# Reading a minibinder interface, substitution by substitution

A tyrosine on one of the target's strands lay at the heart of this site, flanked by proline-bearing loops and covered by the first helix of a 92-residue minibinder. The target was a HIT family protein from Bacilli.

Target sequence: MACIFCQPQPYVLENELAAAFYDLHPVSPGHLLIIPKAHYATYFDVPETTRTAMLTLLDQAKVMLDEARHPDGYNIGINVDAAAGQTVMHCHIHLIPRYHGDVPNPAGGIRKMLPHEAQ

Starting binder sequence: GESVAQALLNYALNFMPVKEWREAKKKMYELSDEEKMEIVEKVAKKHWTVKLLKNLYNQLYLFVPEKDKKTLEEYYKILRKVVEEGERERNQ

The predicted pose of the binder on its target:
Amino acid sequence: MACIFCQPQPYVLENELAAAFYDLHPVSPGHLLIIPKAHYATYFDVPETTRTAMLTLLDQAKVMLDEARHPDGYNIGINVDAAAGQTVMHCHIHLIPRYHGDVPNPAGGIRKMLPHEAQ
Amino acid sequence: GESVAQALLNYALNFMPVKEWREAKKKMYELSDEEKMEIVEKVAKKHWTVKLLKNLYNQLYLFVPEKDKKTLEEYYKILRKVVEEGERERNQ
């Protein structure tokens, strides 16, 4: 079993080409991963039809999380290759609910992945 | 390095309301494994299906150290009964 995301996961949503399950190590309540069911190492390997299925499921996941947890916002991101922190080489979209006060200064969001002078 | 109970609790946090999640996160490092599993059982009974639990178990089995696999199997047996009860109640 080379790819862990090729094995059945505890899916909470799925369609024909994509599935979603909660991260085993969530950074916030409701941290979801959205994956293609077929194996593609990175986002840029994923065929257009499968990307569309993943994005459809992403929209459905937001509705589910809105109803269940009432987040104040979301971060959506994809790590592509080891330099960007990808550790499982099966494409996955992170859907991370955000709640007021979860960090002291949330401004900038994903720009804070790298240190920079503007703090 | 985390215990099986801690790993299960971390996953269960995904199903808790934000207020409960914040309370659990504040004190989880003080909880015994038994206390952690009480929380997990409550969440599992309310929110999980047998299919979800089976897939979660299979994934955790791949990640936990060999020394912890027997503990994971024991917790799975307990959680299976609790989840089956919860599914029956939701289907009635």

Every structure and every effect on binding described here was computed, not measured. Each round altered the current lead, meaning the best binder up to that point.

## The helices facing target Tyr22 and Leu24

Round 1 made p.Phe63Asn in helix 4, and predicted binding was essentially unchanged. Phenylalanine had rested against target Ile4 and Leu24, whereas asparagine found no lasting partner. The aromatic ring therefore seemed dispensable, although the starting design remained the current lead.

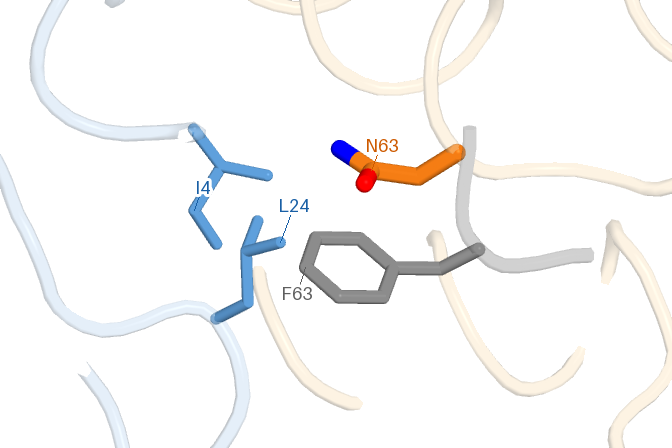
Binder p.Phe63Asn near target Ile4 and Leu24, with the old side chain in gray, the new one in orange and target residues in blue. Throughout, dashed lines are the polar contacts of just the one model drawn; the text follows the consensus of the predictions, so the two can differ.

In round 2, p.Asn14Gln in helix 1 sent computed binding sharply down. Asparagine had lain against target Tyr22 and Pro26 while hydrogen bonding to the backbone of Asp23 and Gly30. Glutamine kept most of this and reached target Pro29, but bonded to Gly30 through its own backbone instead. Its extra methylene may have placed the amide less favorably.

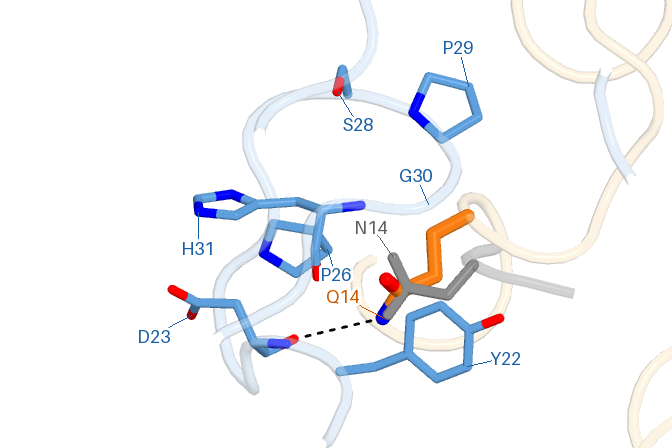
Binder p.Asn14Gln among target Tyr22, Asp23, Pro26, Pro29 and Gly30.

## Around the target loop from Asp23 to His31

Round 3 tried p.Trp21Ala in helix 2, which improved predicted binding and became the current lead. Alanine still touched target Pro29, as the much larger indole had, and binder Asn14 gained contact with target Gly30. Removing bulk plausibly let the binder settle against this loop.

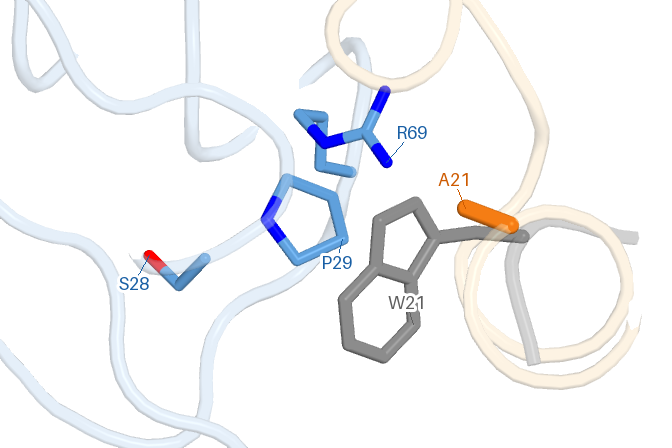
Binder p.Trp21Ala beside target Ser28, Pro29 and Arg69.

The helix 1 substitution p.Asn10Gln, in round 4, scored about level with the current lead and was not kept. Both amides only grazed target Leu24 and Pro26, so the added length brought no new interaction.

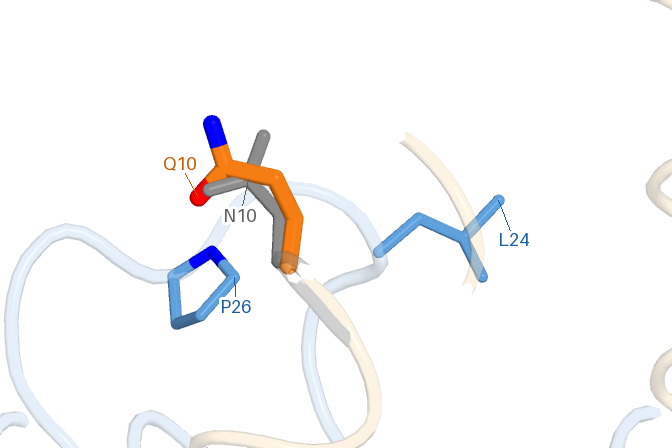
Binder p.Asn10Gln beside target Leu24 and Pro26.

Round 5 placed p.Ala24Val in helix 2 and was predicted to weaken binding. Neither residue held a contact with the target, yet binder Glu2 lost its hydrogen bond to target His25, and binder Asn14 lost those to the backbone of target Asp23 and His31. The branched side chain may have shifted the binder's own packing and disturbed the interface indirectly.

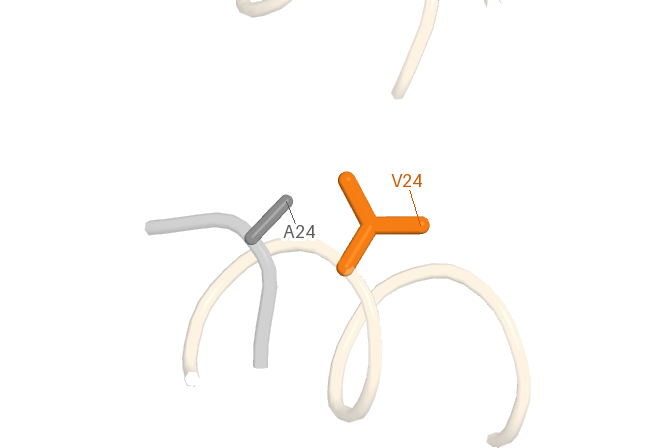
Binder p.Ala24Val, with no target residue near enough to draw.

Round 6 repeated p.Asn14Gln, now in the binder carrying Ala21, and predicted binding was reduced. In the current lead, asparagine bonded to the backbone of target Asp23, Gly30 and His31; of these, glutamine retained only Gly30. Binder Ala21 also left target Pro29. Again, the same amide on a longer stem appeared to fit less well.

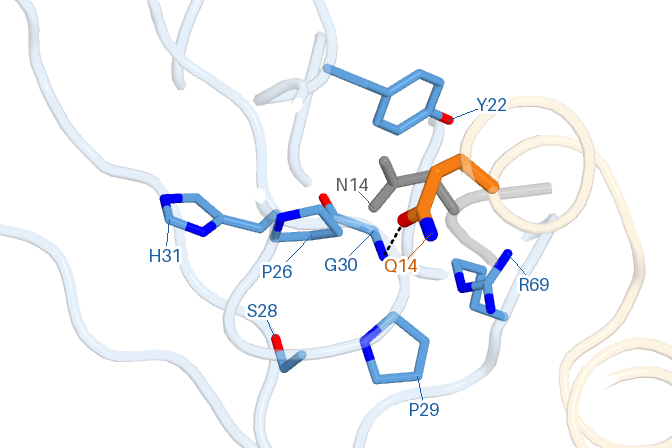
Binder p.Asn14Gln among target Tyr22, Pro26, Gly30, His31 and Arg69.

## The target's N-terminal segment, Arg69 and the binder's body

With p.Asn55Tyr in helix 4, round 7 scored far below the current lead. Asparagine had nestled along target Pro8, Gln9 and Pro10, bonding to the Gln9 backbone. Tyrosine still hydrogen bonded to Gln9 but gave up the backbone bond and Pro8, while binder Asn14 lost its bond to target Asp23. The ring was probably too large to fit without displacing the binder.

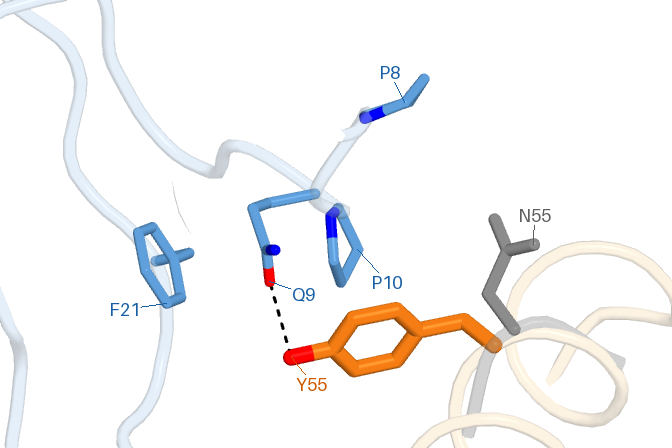
Binder p.Asn55Tyr near target Pro8, Gln9, Pro10 and Phe21, with the old binder overlaid on the new pose.

Round 8 introduced p.Lys36Ile in helix 3, and computed binding went up, so the substitution was carried forward. Neither lysine nor isoleucine engaged the target in any sustained way, and the contacts did not explain the gain.

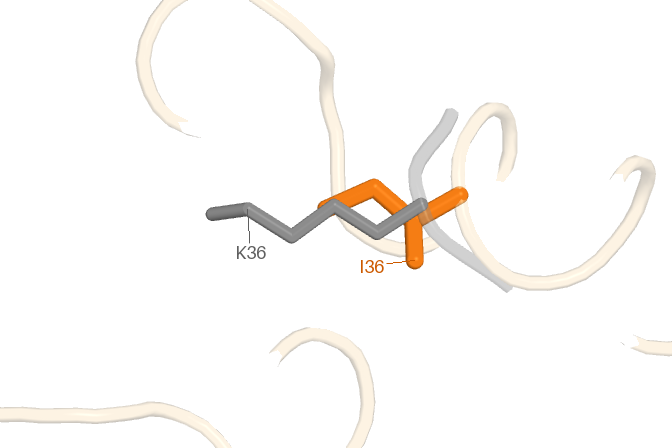
Binder p.Lys36Ile, with no target residue within drawing range.

In round 9, p.Phe63Leu in helix 4 was predicted to strengthen binding and joined the current lead. Leucine merely brushed target Ile4 and Leu24, where phenylalanine had made fuller contact, so added contact was not the explanation. Since asparagine had been neutral here, a smaller side chain that remained hydrophobic may have been the useful compromise.

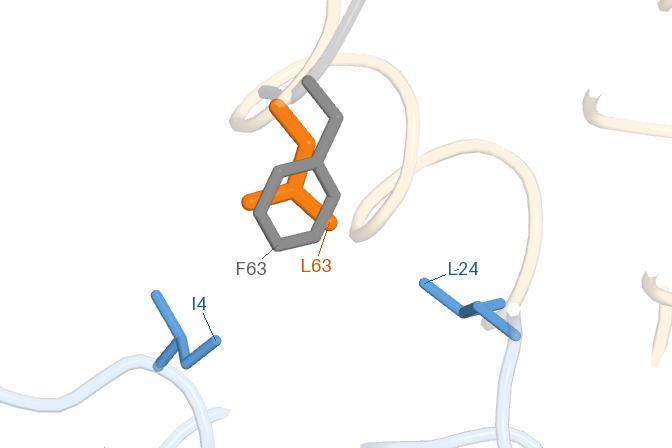
Binder p.Phe63Leu beside target Ile4 and Leu24.

Round 10 put p.Met16Asp in the loop after helix 1, and predicted binding was greatly reduced. The backbone hydrogen bond to target Arg69 survived, but binder Glu2 and Asn10 both lost touch with target His25. An acid near an arginine can look attractive, yet no salt bridge appeared. Methionine may instead have helped support the binder's local shape.

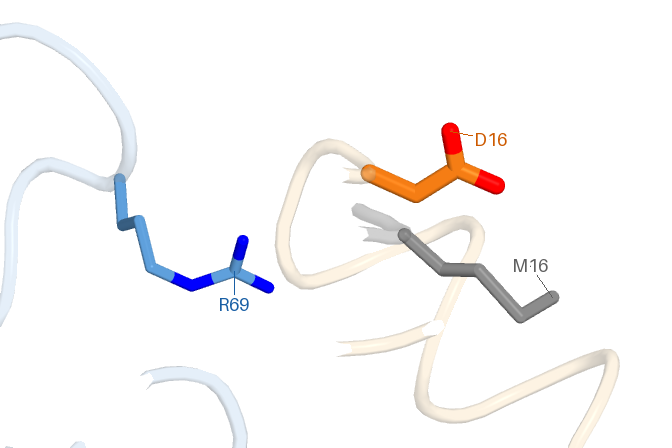
Binder p.Met16Asp beside target Arg69.

Round 11 combined p.Gln59Val in helix 4 with p.Glu74Lys in helix 5; the pair scored above the current lead and replaced it. Glutamine had hydrogen bonded to target Gln9 and the Pro8 backbone. Valine exchanged those bonds for contact with target Ile4 while staying against Gln9, and binder Leu62 also reached Ile4. Position 74 had no stable target partner before or after. Better hydrophobic coverage was a plausible cause, but neither substitution was tested alone.

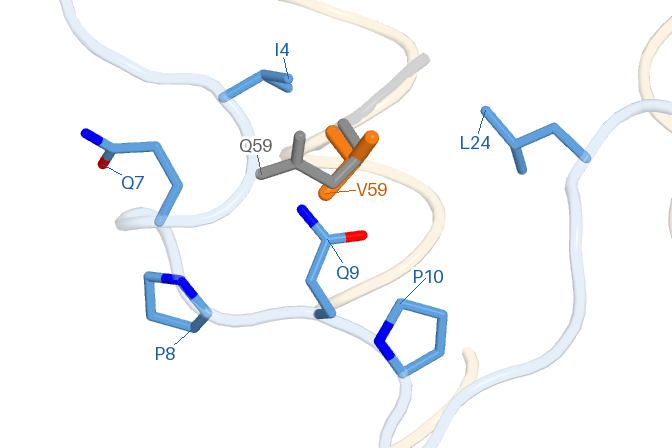
Binder p.Gln59Val among target Ile4, Pro8, Gln9, Pro10 and Leu24.

## Between target Tyr22 and Gly30

In round 12, p.Asn14Met in helix 1 drove computed binding far down. Methionine lay against target Tyr22, Pro26 and Pro29, and its backbone still bonded to Arg69. Its thioether, however, could not reproduce the amide's hydrogen bonds to target Asp23, Gly30 and His31, and the binder's contacts with target His25 also disappeared. Covering polar backbone groups without satisfying them was probably costly.

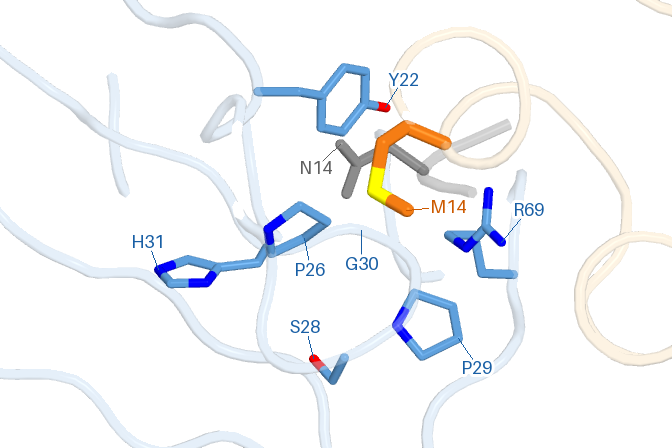
Binder p.Asn14Met among target Tyr22, Pro26, Pro29, Gly30, His31 and Arg69.

Round 13 paired p.Asn14Thr with p.Leu56Arg in helix 4 and scored far below the current lead. Asparagine had bonded to the target's loop backbone, and leucine had leaned on target Pro10. The variant could not be placed reliably on the target, so its new contacts were unknown, and the loss could not be assigned to either substitution.

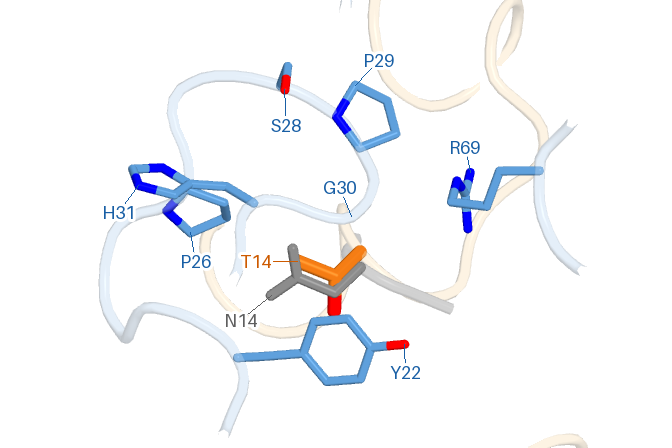
Binder p.Asn14Thr with target Tyr22, Pro26, Gly30, His31 and Arg69.

## Across the site, from target Tyr99 to Pro10

Round 14 brought together p.Pro17Gln, in the loop before helix 2, and p.Arg22Tyr, within that helix. Predicted binding hardly moved, and neither was kept. Position 17 only skimmed target Arg69 in both forms. Arginine had hovered at the edge of target Tyr99 through Asp102, whereas tyrosine settled against Pro29 and Tyr99, with no evident net benefit for the pair.

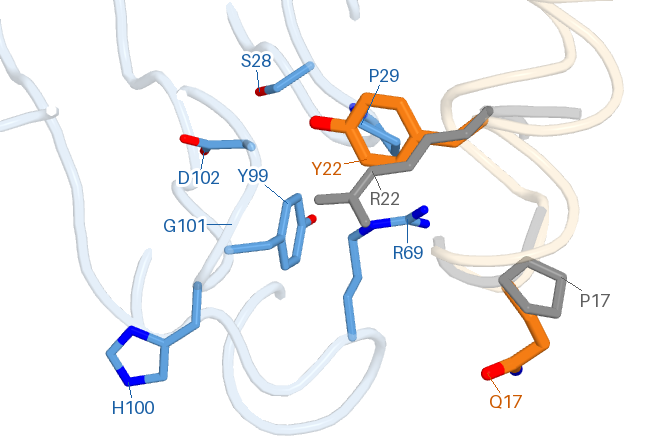
Binder p.Arg22Tyr and p.Pro17Gln near target Pro29, Arg69, Tyr99, His100, Gly101 and Asp102.

After p.Tyr11Phe in helix 1, in round 15, computed binding stayed about the same, and the current lead kept its tyrosine. Both rings covered target Pro10, Tyr22 and Leu24, suggesting that the hydroxyl contributed little on this largely nonpolar surface.

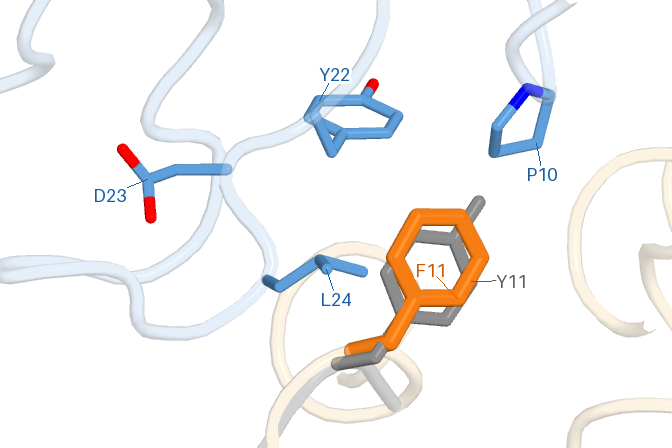
Binder p.Tyr11Phe beside target Pro10, Tyr22, Asp23 and Leu24.

Round 16 tested p.Asn55Thr in helix 4, which left predicted binding roughly unchanged and was not adopted. Threonine stayed against target Pro8, Gln9 and Pro10 without the backbone hydrogen bond, while binder Tyr11 and Leu56 slipped off target Pro10. Together with the tyrosine result, this suggested that compact size mattered more here than that bond.

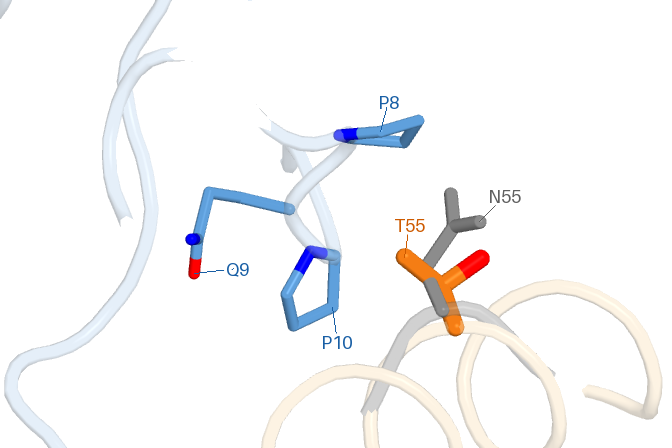
Binder p.Asn55Thr beside target Pro8, Gln9 and Pro10.

In round 17, p.Val18Leu in helix 2 scored on a par with the current lead, which stayed in place. Leucine preserved valine's contact with target Tyr99 and extended to Pro29. This edge apparently had room for a larger aliphatic group but did not reward it.

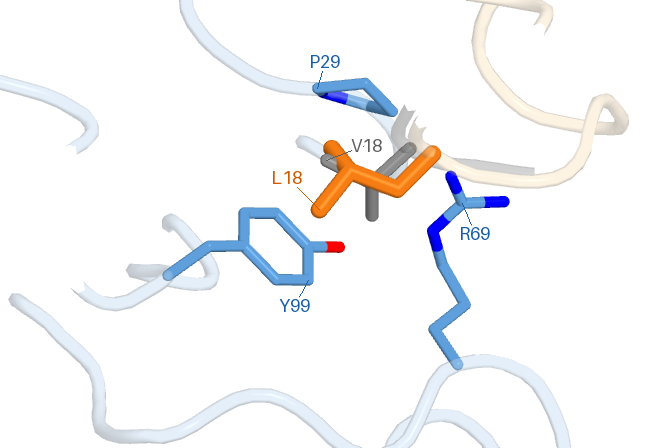
Binder p.Val18Leu near target Pro29, Arg69 and Tyr99.

Round 18 made p.Asn14Ile in helix 1, which was predicted to weaken binding severely. Isoleucine kept the contact with target Tyr22 and the backbone bond to Arg69, but lost Pro26 and the hydrogen bonds to Asp23, Gly30 and His31. The binder also let go of target His25. Like methionine, this nonpolar side chain offered the loop's backbone no bonding partner, which likely explained the drop.

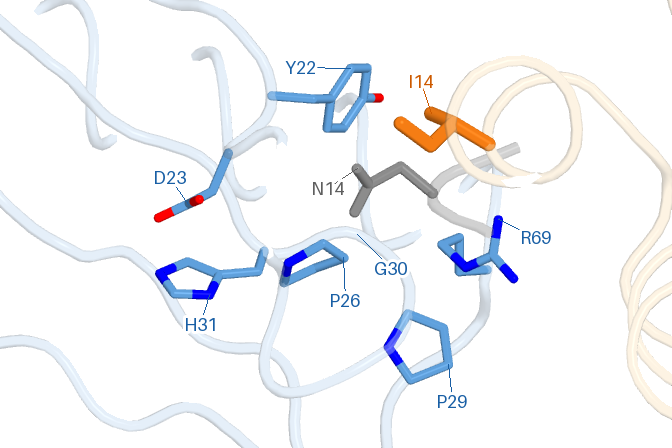
Binder p.Asn14Ile among target Tyr22, Asp23, Pro26, Gly30, His31 and Arg69.

## What this target wants from a binder

The best design was the lead from round 11, carrying p.Trp21Ala, p.Lys36Ile, p.Gln59Val, p.Phe63Leu and p.Glu74Lys. Its predicted binding was far above that of the start, and its interface was modelled with confidence.

Final binder sequence: GESVAQALLNYALNFMPVKEAREAKKKMYELSDEEIMEIVEKVAKKHWTVKLLKNLYNVLYLLVPEKDKKTLEKYYKILRKVVEEGERERNQ

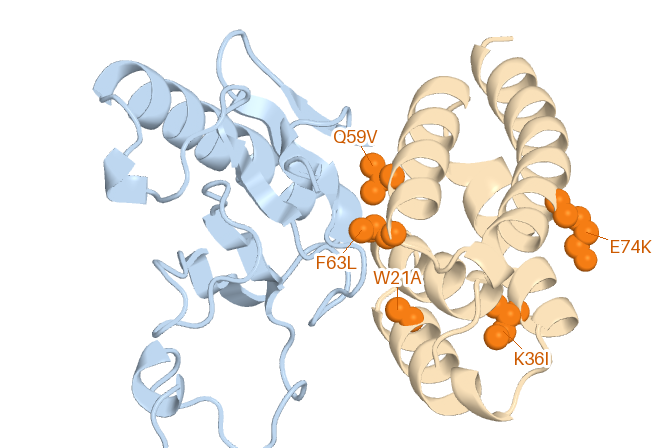
The whole final complex, with the target in pale blue, the binder in pale orange and side chains that differ from the start as orange spheres.

Above all, the predictions favored asparagine at binder position 14, where a short amide could bond to the backbone of target Asp23, Gly30 and His31. Around it, binder Tyr11 and Phe15 covered target Tyr22, with phenylalanine serving about equally at 11. Binder Glu2 and Asn10 met target His25, and the backbone at positions 14 and 16 held target Arg69.

On helix 2, the predictions preferred alanine to tryptophan at 21, against target Pro29, and accepted valine or leucine at 18, against Tyr99. On helix 4, they favored a compact asparagine or threonine at 55 within an aliphatic face: binder Leu52 and Leu56 on target Pro10, Leu60 on target Leu24, and Val59, Leu62 and Leu63 around target Ile4. Away from the interface, they preferred isoleucine to lysine at 36, for reasons unknown.

The choices to avoid, by these predictions, were a longer or nonpolar side chain at binder position 14, a bulky ring at 21 or 55, aspartate at 16 and valine at 24.